Student: The target is a bacterial putative pre-16S rRNA nuclease: MPIKVIKTGTEDKRQGCPKKGRIMGLDMGSKTIGVAISNDAQSIATPLITIKRSKFDSDMLSLCEVVWDFGIKSYLFGFPINMDGSHGPRCDATRSFADQMIQYSKAHDDVFGKDPWIGLWDERLSTQAVDTFVDSRVDMPKMARKGAKESGLTDKLAAQFILQGFLDSINA

The starting binder is: DDEFLSEEEMELIANILSVIEYYAIRGRRLTDSEISEYVRMKKEQLGAFSEDEIRRWFLRLLREFQ

Backbone model:
Amino acid sequence: MPIKVIKTGTEDKRQGCPKKGRIMGLDMGSKTIGVAISNDAQSIATPLITIKRSKFDSDMLSLCEVVWDFGIKSYLFGFPINMDGSHGPRCDATRSFADQMIQYSKAHDDVFGKDPWIGLWDERLSTQAVDTFVDSRVDMPKMARKGAKESGLTDKLAAQFILQGFLDSINA
Amino acid sequence: DDEFLSEEEMELIANILSVIEYYAIRGRRLTDSEISEYVRMKKEQLGAFSEDEIRRWFLRLLREFQ
Repeated sequence: MPIKVIKTGTEDKRQGCPKKGRIMGLDMGSKTIGVAISNDAQSIATPLITIKRSKFDSDMLSLCEVVWDFGIKSYLFGFPINMDGSHGPRCDATRSFADQMIQYSKAHDDVFGKDPWIGLWDERLSTQAVDTFVDSRVDMPKMARKGAKESGLTDKLAAQFILQGFLDSINA
Repeated sequence: DDEFLSEEEMELIANILSVIEYYAIRGRRLTDSEISEYVRMKKEQLGAFSEDEIRRWFLRLLREFQ
């Protein structure tokens, strides 16, 4: 059964996400994975790292370090639905990765926990906001903006915006 | 203020501005509790800075952003 896309406006905004514990937000790109994490109370998200993608097993090894260090049991993928509501190749790739992650976690439950929660979050508003922020930030110190672009900060900022959008929804 | 920032400082500043900008775009105020949670999280992630240093950067940038 495929992982469901989280819909806003339902009574169960969490869709089974545990009420405590850090949540990892993931922005799946073709060459990178942007990673953000929440606090235990699930009130604030912060950008963490950008992983340079390779093969799935290598990507998972990089994620395992974060998962172990922070005790992550819940994972939120940005789900890049087209503005018309259709699911394009990016949605297919994201769902494919999430499905593979489920299978991987069954073989590595000492790291990922017995029954990790995985959700897909509609990116349509979050991704646009991050692009606008990076490209049009006028008050940001020039050196910090340059460093942000050179460090792959855009990808982990996108992950933070995705995760914070979910956190705001469940705490509303 | 024409200062040379370390690579670590540039990343911290960009991270802080990202959080501040998110709240500004959404029209949502950052609370003192949220700032404290962010500072604690960044201290855990960035060993180069104390909580006091991260908090000072956060408050400075929050003031300048407004």

Tutor: All structures and outcomes here are computed predictions, not laboratory measurements.

Student: The first variant has leucine in place of the binder's Met10, which grazes target Gly147, and tyrosine in place of Glu37, which hydrogen-bonds to target Asn39. Does that help or harm binding?

Tutor: It is predicted to harm it. No reliable bound arrangement emerges, so the cause is unclear. The starting design remains the parent.

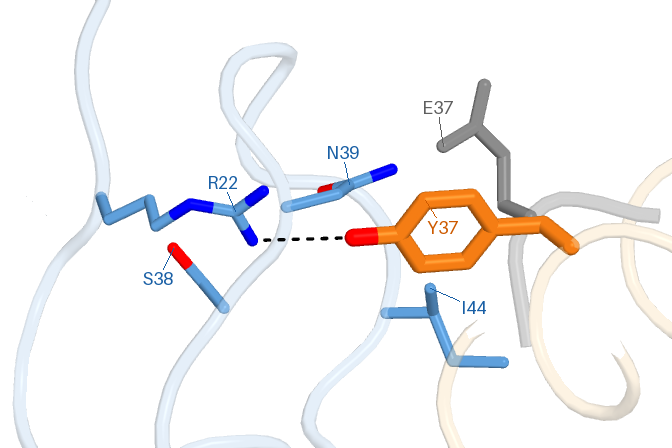
Tyrosine in place of Glu37 near target Ser38 and Asn39, with the old side chain gray, the new orange and target residues blue. In every panel, a dashed line is a polar contact in that particular model; the text goes by what most predictions agree on, which may be fewer bonds.

Student: Does alanine in place of Glu11, salt-bridged to target Lys156, with glutamate in place of Phe65, resting on target Arg137, compromise recognition?

Tutor: No, predicted recognition is unaffected. Ala11 makes no lasting contact, and the binder's Arg28 loses its salt bridge to target Asp168. Glu65 pairs with Arg137, perhaps compensating. The parent stays.

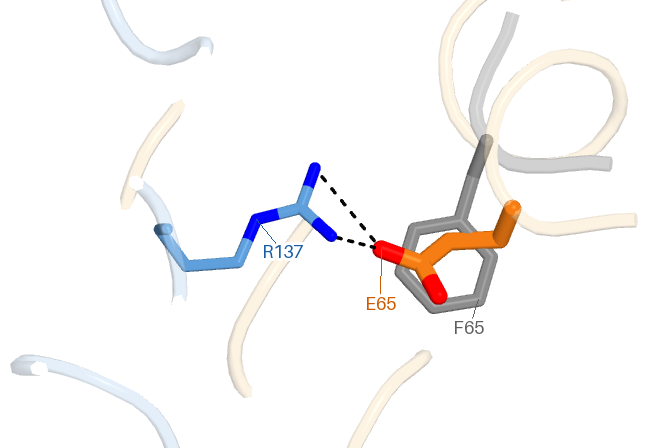
Glutamate in place of Phe65, with target Arg137.

Student: What do methionine in place of Asn15 and phenylalanine in place of Tyr38, which touch target Pro47 and Thr46 respectively, do to the complex's strength?

Tutor: Nothing notable is predicted. Each keeps the same partner, and neither is adopted.

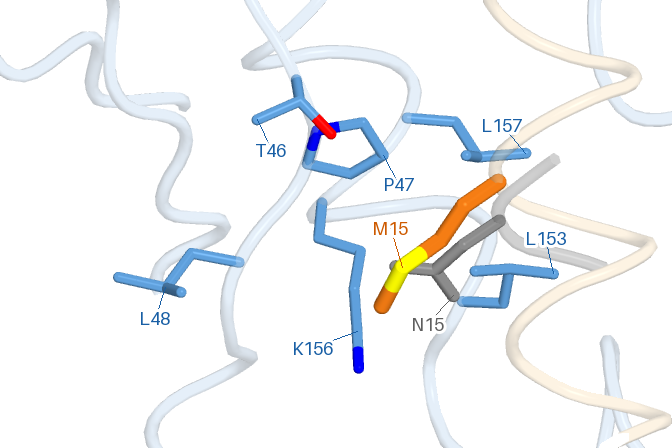
Methionine in place of Asn15, near target Pro47 and Lys156.

Student: Gln45 lies against target Leu48 and Phe70. Should I order methionine in place of it, expecting better binding?

Tutor: Expect about the same. Methionine also reaches target Ile37 and Thr46, but the binder's Ala14 leaves target Leu153. The parent stands.

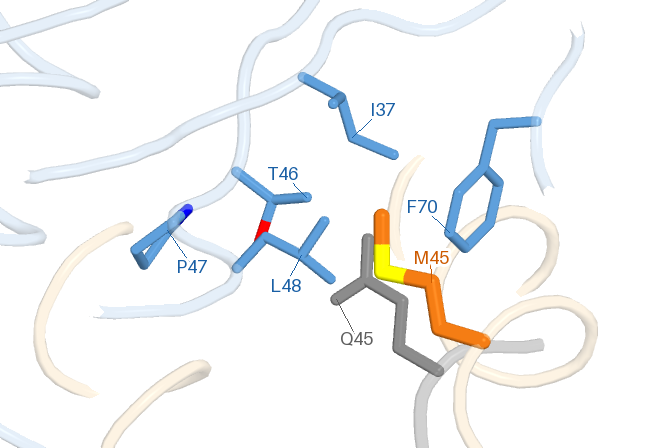
Methionine in place of Gln45, among target Ile37, Leu48 and Phe70.

Student: Ile25 touches target Ala129 and Phe161, and Arg28 pairs with target Asp168. Does glutamate in place of Ile25, with aspartate in place of Arg28, at least match the parent?

Tutor: No, it is predicted to fall short, with no convincing docking. An acid on a nonpolar patch and another facing Asp168 could each be responsible.

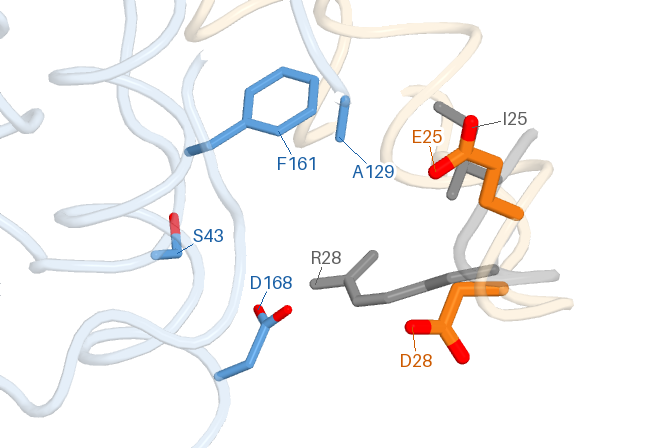
Glutamate in place of Ile25 and aspartate in place of Arg28, near target Ala129, Phe161 and Asp168.

Student: Ser18 touches target Leu157 and hydrogen-bonds to Gln160, while Glu21 lies on target Phe133. Is binding tighter or looser with valine in place of Ser18 and isoleucine in place of Glu21?

Tutor: Far tighter, by prediction, and this becomes the parent. Val18 nestles against target Pro47, Lys156, Leu157 and Gln160, and Ile21 spans Phe133 and Leu157. This largely greasy surface probably prefers hydrocarbon to polar groups, though neither mutation can be credited alone.

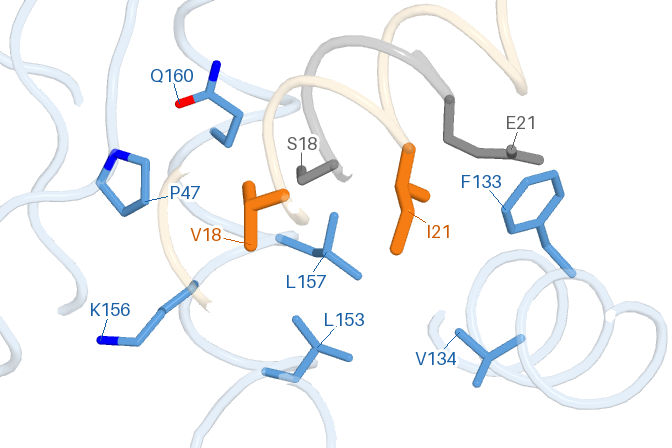
Valine in place of Ser18 and isoleucine in place of Glu21, near target Pro47, Phe133 and Leu157.

Student: Does lysine in place of Leu30, a loop residue just brushing target Ile44, help or harm?

Tutor: It is predicted to harm binding greatly, and is dropped. Lysine finds no stable partner, and the binder's Glu3 and Leu5 lose target Lys146. So slight an original contact hardly explains this; perhaps leucine supports the binder's own fold.

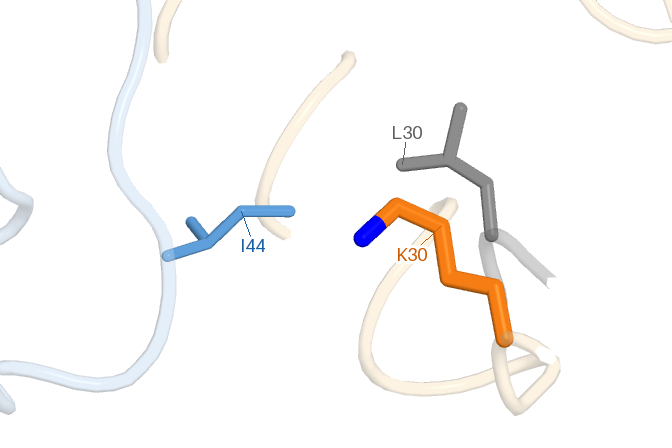
Lysine in place of Leu30, beside target Ile44.

Student: Does aspartate in place of Asn15, which sits on target Pro47, compromise recognition?

Tutor: No, predicted recognition improves, making this the parent. Aspartate keeps Pro47 and forms a salt bridge with target Lys156. Since methionine here brought no gain in its paired variant, charge is the likely advantage.

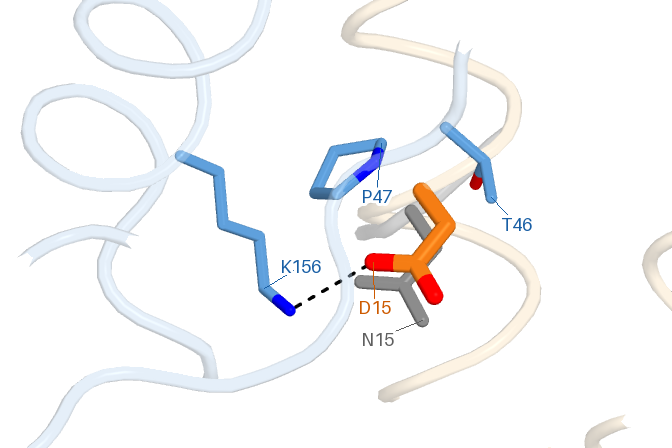
Aspartate in place of Asn15, with target Pro47 and Lys156.

Student: Ile25 now touches target Phe133 and Phe161, while Lys42 hydrogen-bonds to target Thr46 and Pro47's backbone. What do leucine in place of Ile25 and methionine in place of Lys42 do to the complex?

Tutor: Its predicted strength barely changes, so the parent stays. Leucine keeps both rings, and methionine touches Thr46 without the hydrogen bonds, which seem dispensable here.

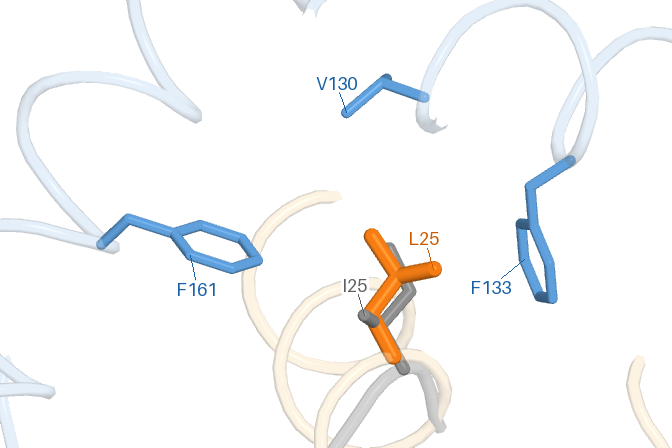
Leucine in place of Ile25, near target Phe133 and Phe161.

Student: Tyr22 covers target Phe161, Gln164 and Asp168, hydrogen-bonding to the last, while Ala24 skims target Phe133. Would ordering asparagine in place of Tyr22, with valine in place of Ala24, give better or worse binding?

Tutor: Worse; predicted binding drops. Asparagine keeps Phe161 and hydrogen-bonds to target Gln160 but loses Gln164 and Asp168, while valine still only skims. The missing ring is a plausible, unproven cause.

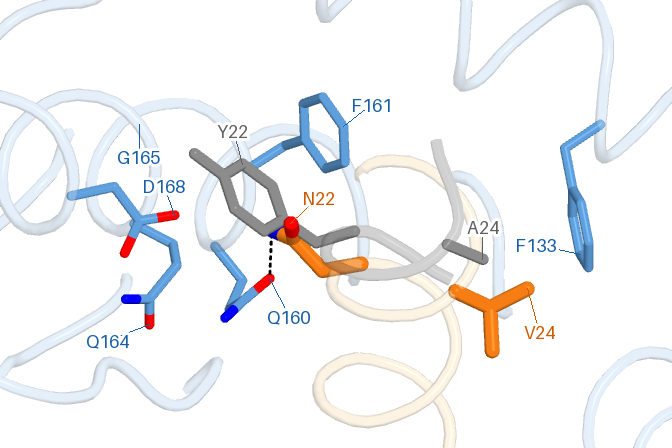
Asparagine in place of Tyr22 and valine in place of Ala24, near target Phe133, Phe161 and Asp168.

Student: Leu17 touches target Met140 and Ala144, and Tyr23 grazes target Ile44 and Gln164. Does isoleucine in place of Leu17, with methionine in place of Tyr23, reach the parent's standard?

Tutor: Yes, it is predicted to surpass it, and becomes the parent. Ile17 fits against Ala144 and Gly147, Met23 settles on Gln164, and the binder's Glu64 engages target Met143. Either mutation may improve the fit.

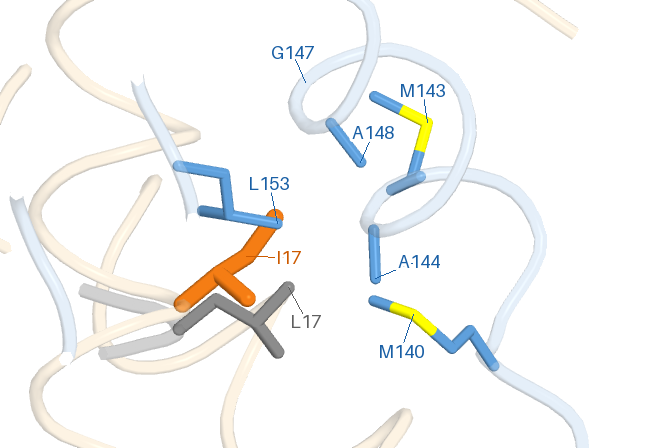
Isoleucine in place of Leu17, near target Met140, Ala144 and Gly147.

Student: Asp15 touches target Pro47 and pairs with Lys156. Does asparagine in place of Asp15 bind tighter or looser?

Tutor: Looser, in the prediction, so aspartate stays. Pro47 is retained but the salt bridge disappears. With side chains so alike in shape, this again points to charge.

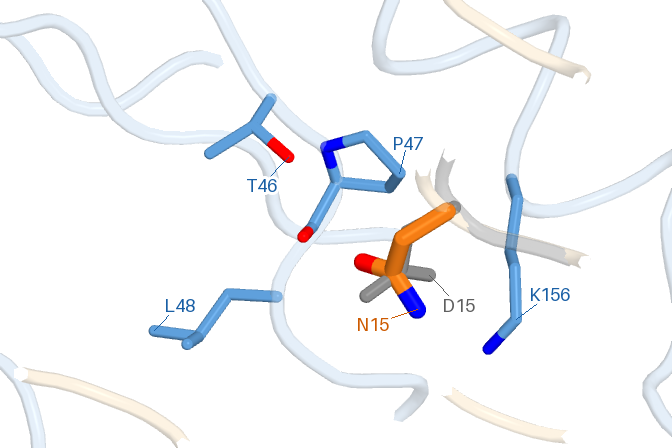
Asparagine in place of Asp15, with target Pro47 and Lys156.

Student: Does glutamine in place of Glu11, now only grazing target Leu48 and Lys156, help or harm?

Tutor: Neither, really, as modelled. Glutamine remains peripheral, suggesting this charge matters little. The parent stays.

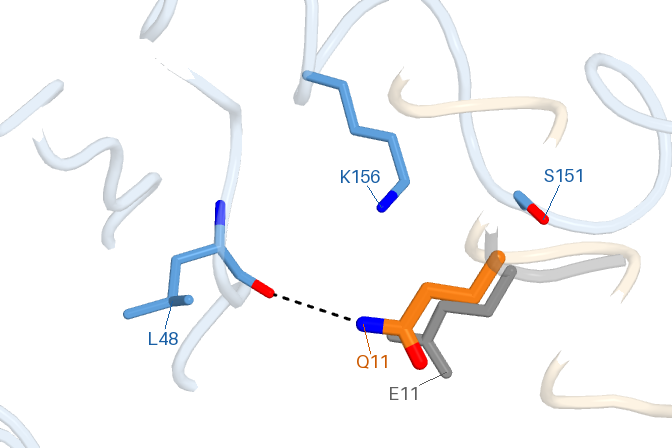
Glutamine in place of Glu11, near target Leu48, Ser151 and Lys156.

Student: Does tyrosine in place of Trp57, which rests on target Met143, compromise recognition?

Tutor: No, predicted recognition is unchanged. The smaller ring still meets Met143 and apparently suffices, but is not adopted.

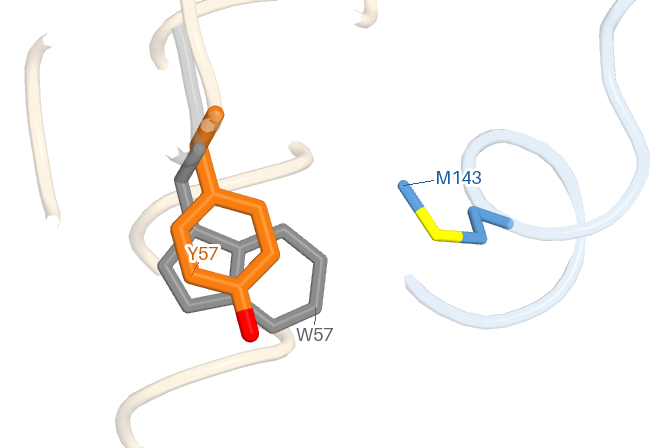
Tyrosine in place of Trp57, with target Met143.

Student: Arg26 lies against target Phe161, and Glu37 hydrogen-bonds to target Asn39. What do leucine in place of Arg26 and tryptophan in place of Glu37 do to the complex?

Tutor: They are predicted to weaken it greatly. Leucine scarcely reaches Phe161. Tryptophan spreads over target Ser38, Asn39, Ile44 and Thr46 without the hydrogen bond, while the binder's Met41 loses Ser38 and Asn39. Crowding is plausible, though losing Arg26 may also matter.

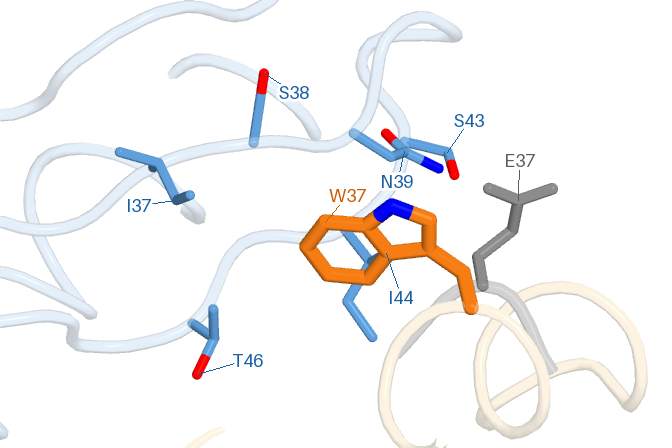
Tryptophan in place of Glu37, near target Ser38, Asn39, Ile44 and Thr46.

Student: Ile17 touches target Ala144 and Gly147, and Arg28 pairs with target Asp168. If I order valine in place of Ile17 with glutamine in place of Arg28, should binding be better or worse?

Tutor: Far worse, the prediction says. The shorter valine loses Gly147, and glutamine makes no steady contact. Either could matter, though an earlier variant lost that salt bridge without a net penalty.

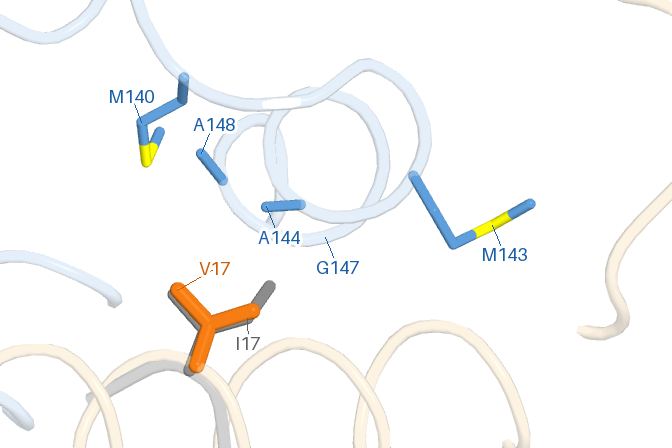
Valine in place of Ile17, near target Ala144 and Gly147.

Student: Does isoleucine in place of Glu11, at the fringe of target Leu48 and Lys156, at least equal the parent?

Tutor: Yes, it is predicted to match it. Isoleucine only brushes Lys156, consistent with a tolerant edge position. The parent stays.

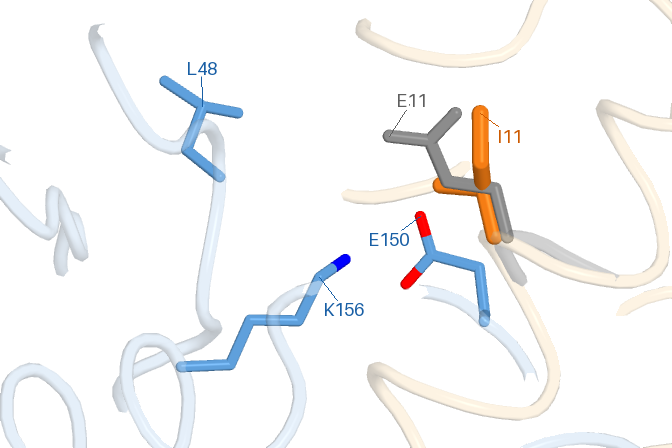
Isoleucine in place of Glu11, near target Leu48 and Lys156.

Student: Which design is best overall?

Tutor: The one carrying Asp15, Ile17, Val18, Ile21 and Met23, predicted to bind far better than the start: DDEFLSEEEMELIADIIVVIIYMAIRGRRLTDSEISEYVRMKKEQLGAFSEDEIRRWFLRLLREFQ

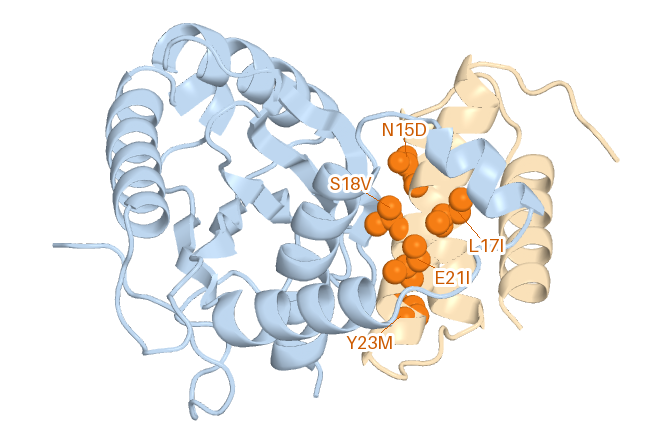
The final complex, target pale blue and binder pale orange, with side chains that differ from the start as orange spheres.

Student: What does this target want from a binder?

Tutor: The predictions favor a nonpolar face on the binder's first helix: Val18 and Ile21 around target Leu157 and Phe133, Ile17 against Ala144 and Gly147, and isoleucine or leucine at 25 against Phe161. Alongside it, they favor Asp15 for target Lys156, the best isolated gain, with Tyr22 and Arg28 toward Asp168 and Met23 on Gln164. On the binder's second helix, Glu37, Tyr38 and Met41 hold the stretch from target Ser38 to Thr46. Binder positions 11, 42, 45 and 57 tolerate the mutations tried.

The predictions argue against lysine at 30 and asparagine at 15. From paired mutations only, they also discourage large aromatics at 37, acids at 25 and 28, shrinking Ile17 or Tyr22, and replacing Arg26 or Arg28.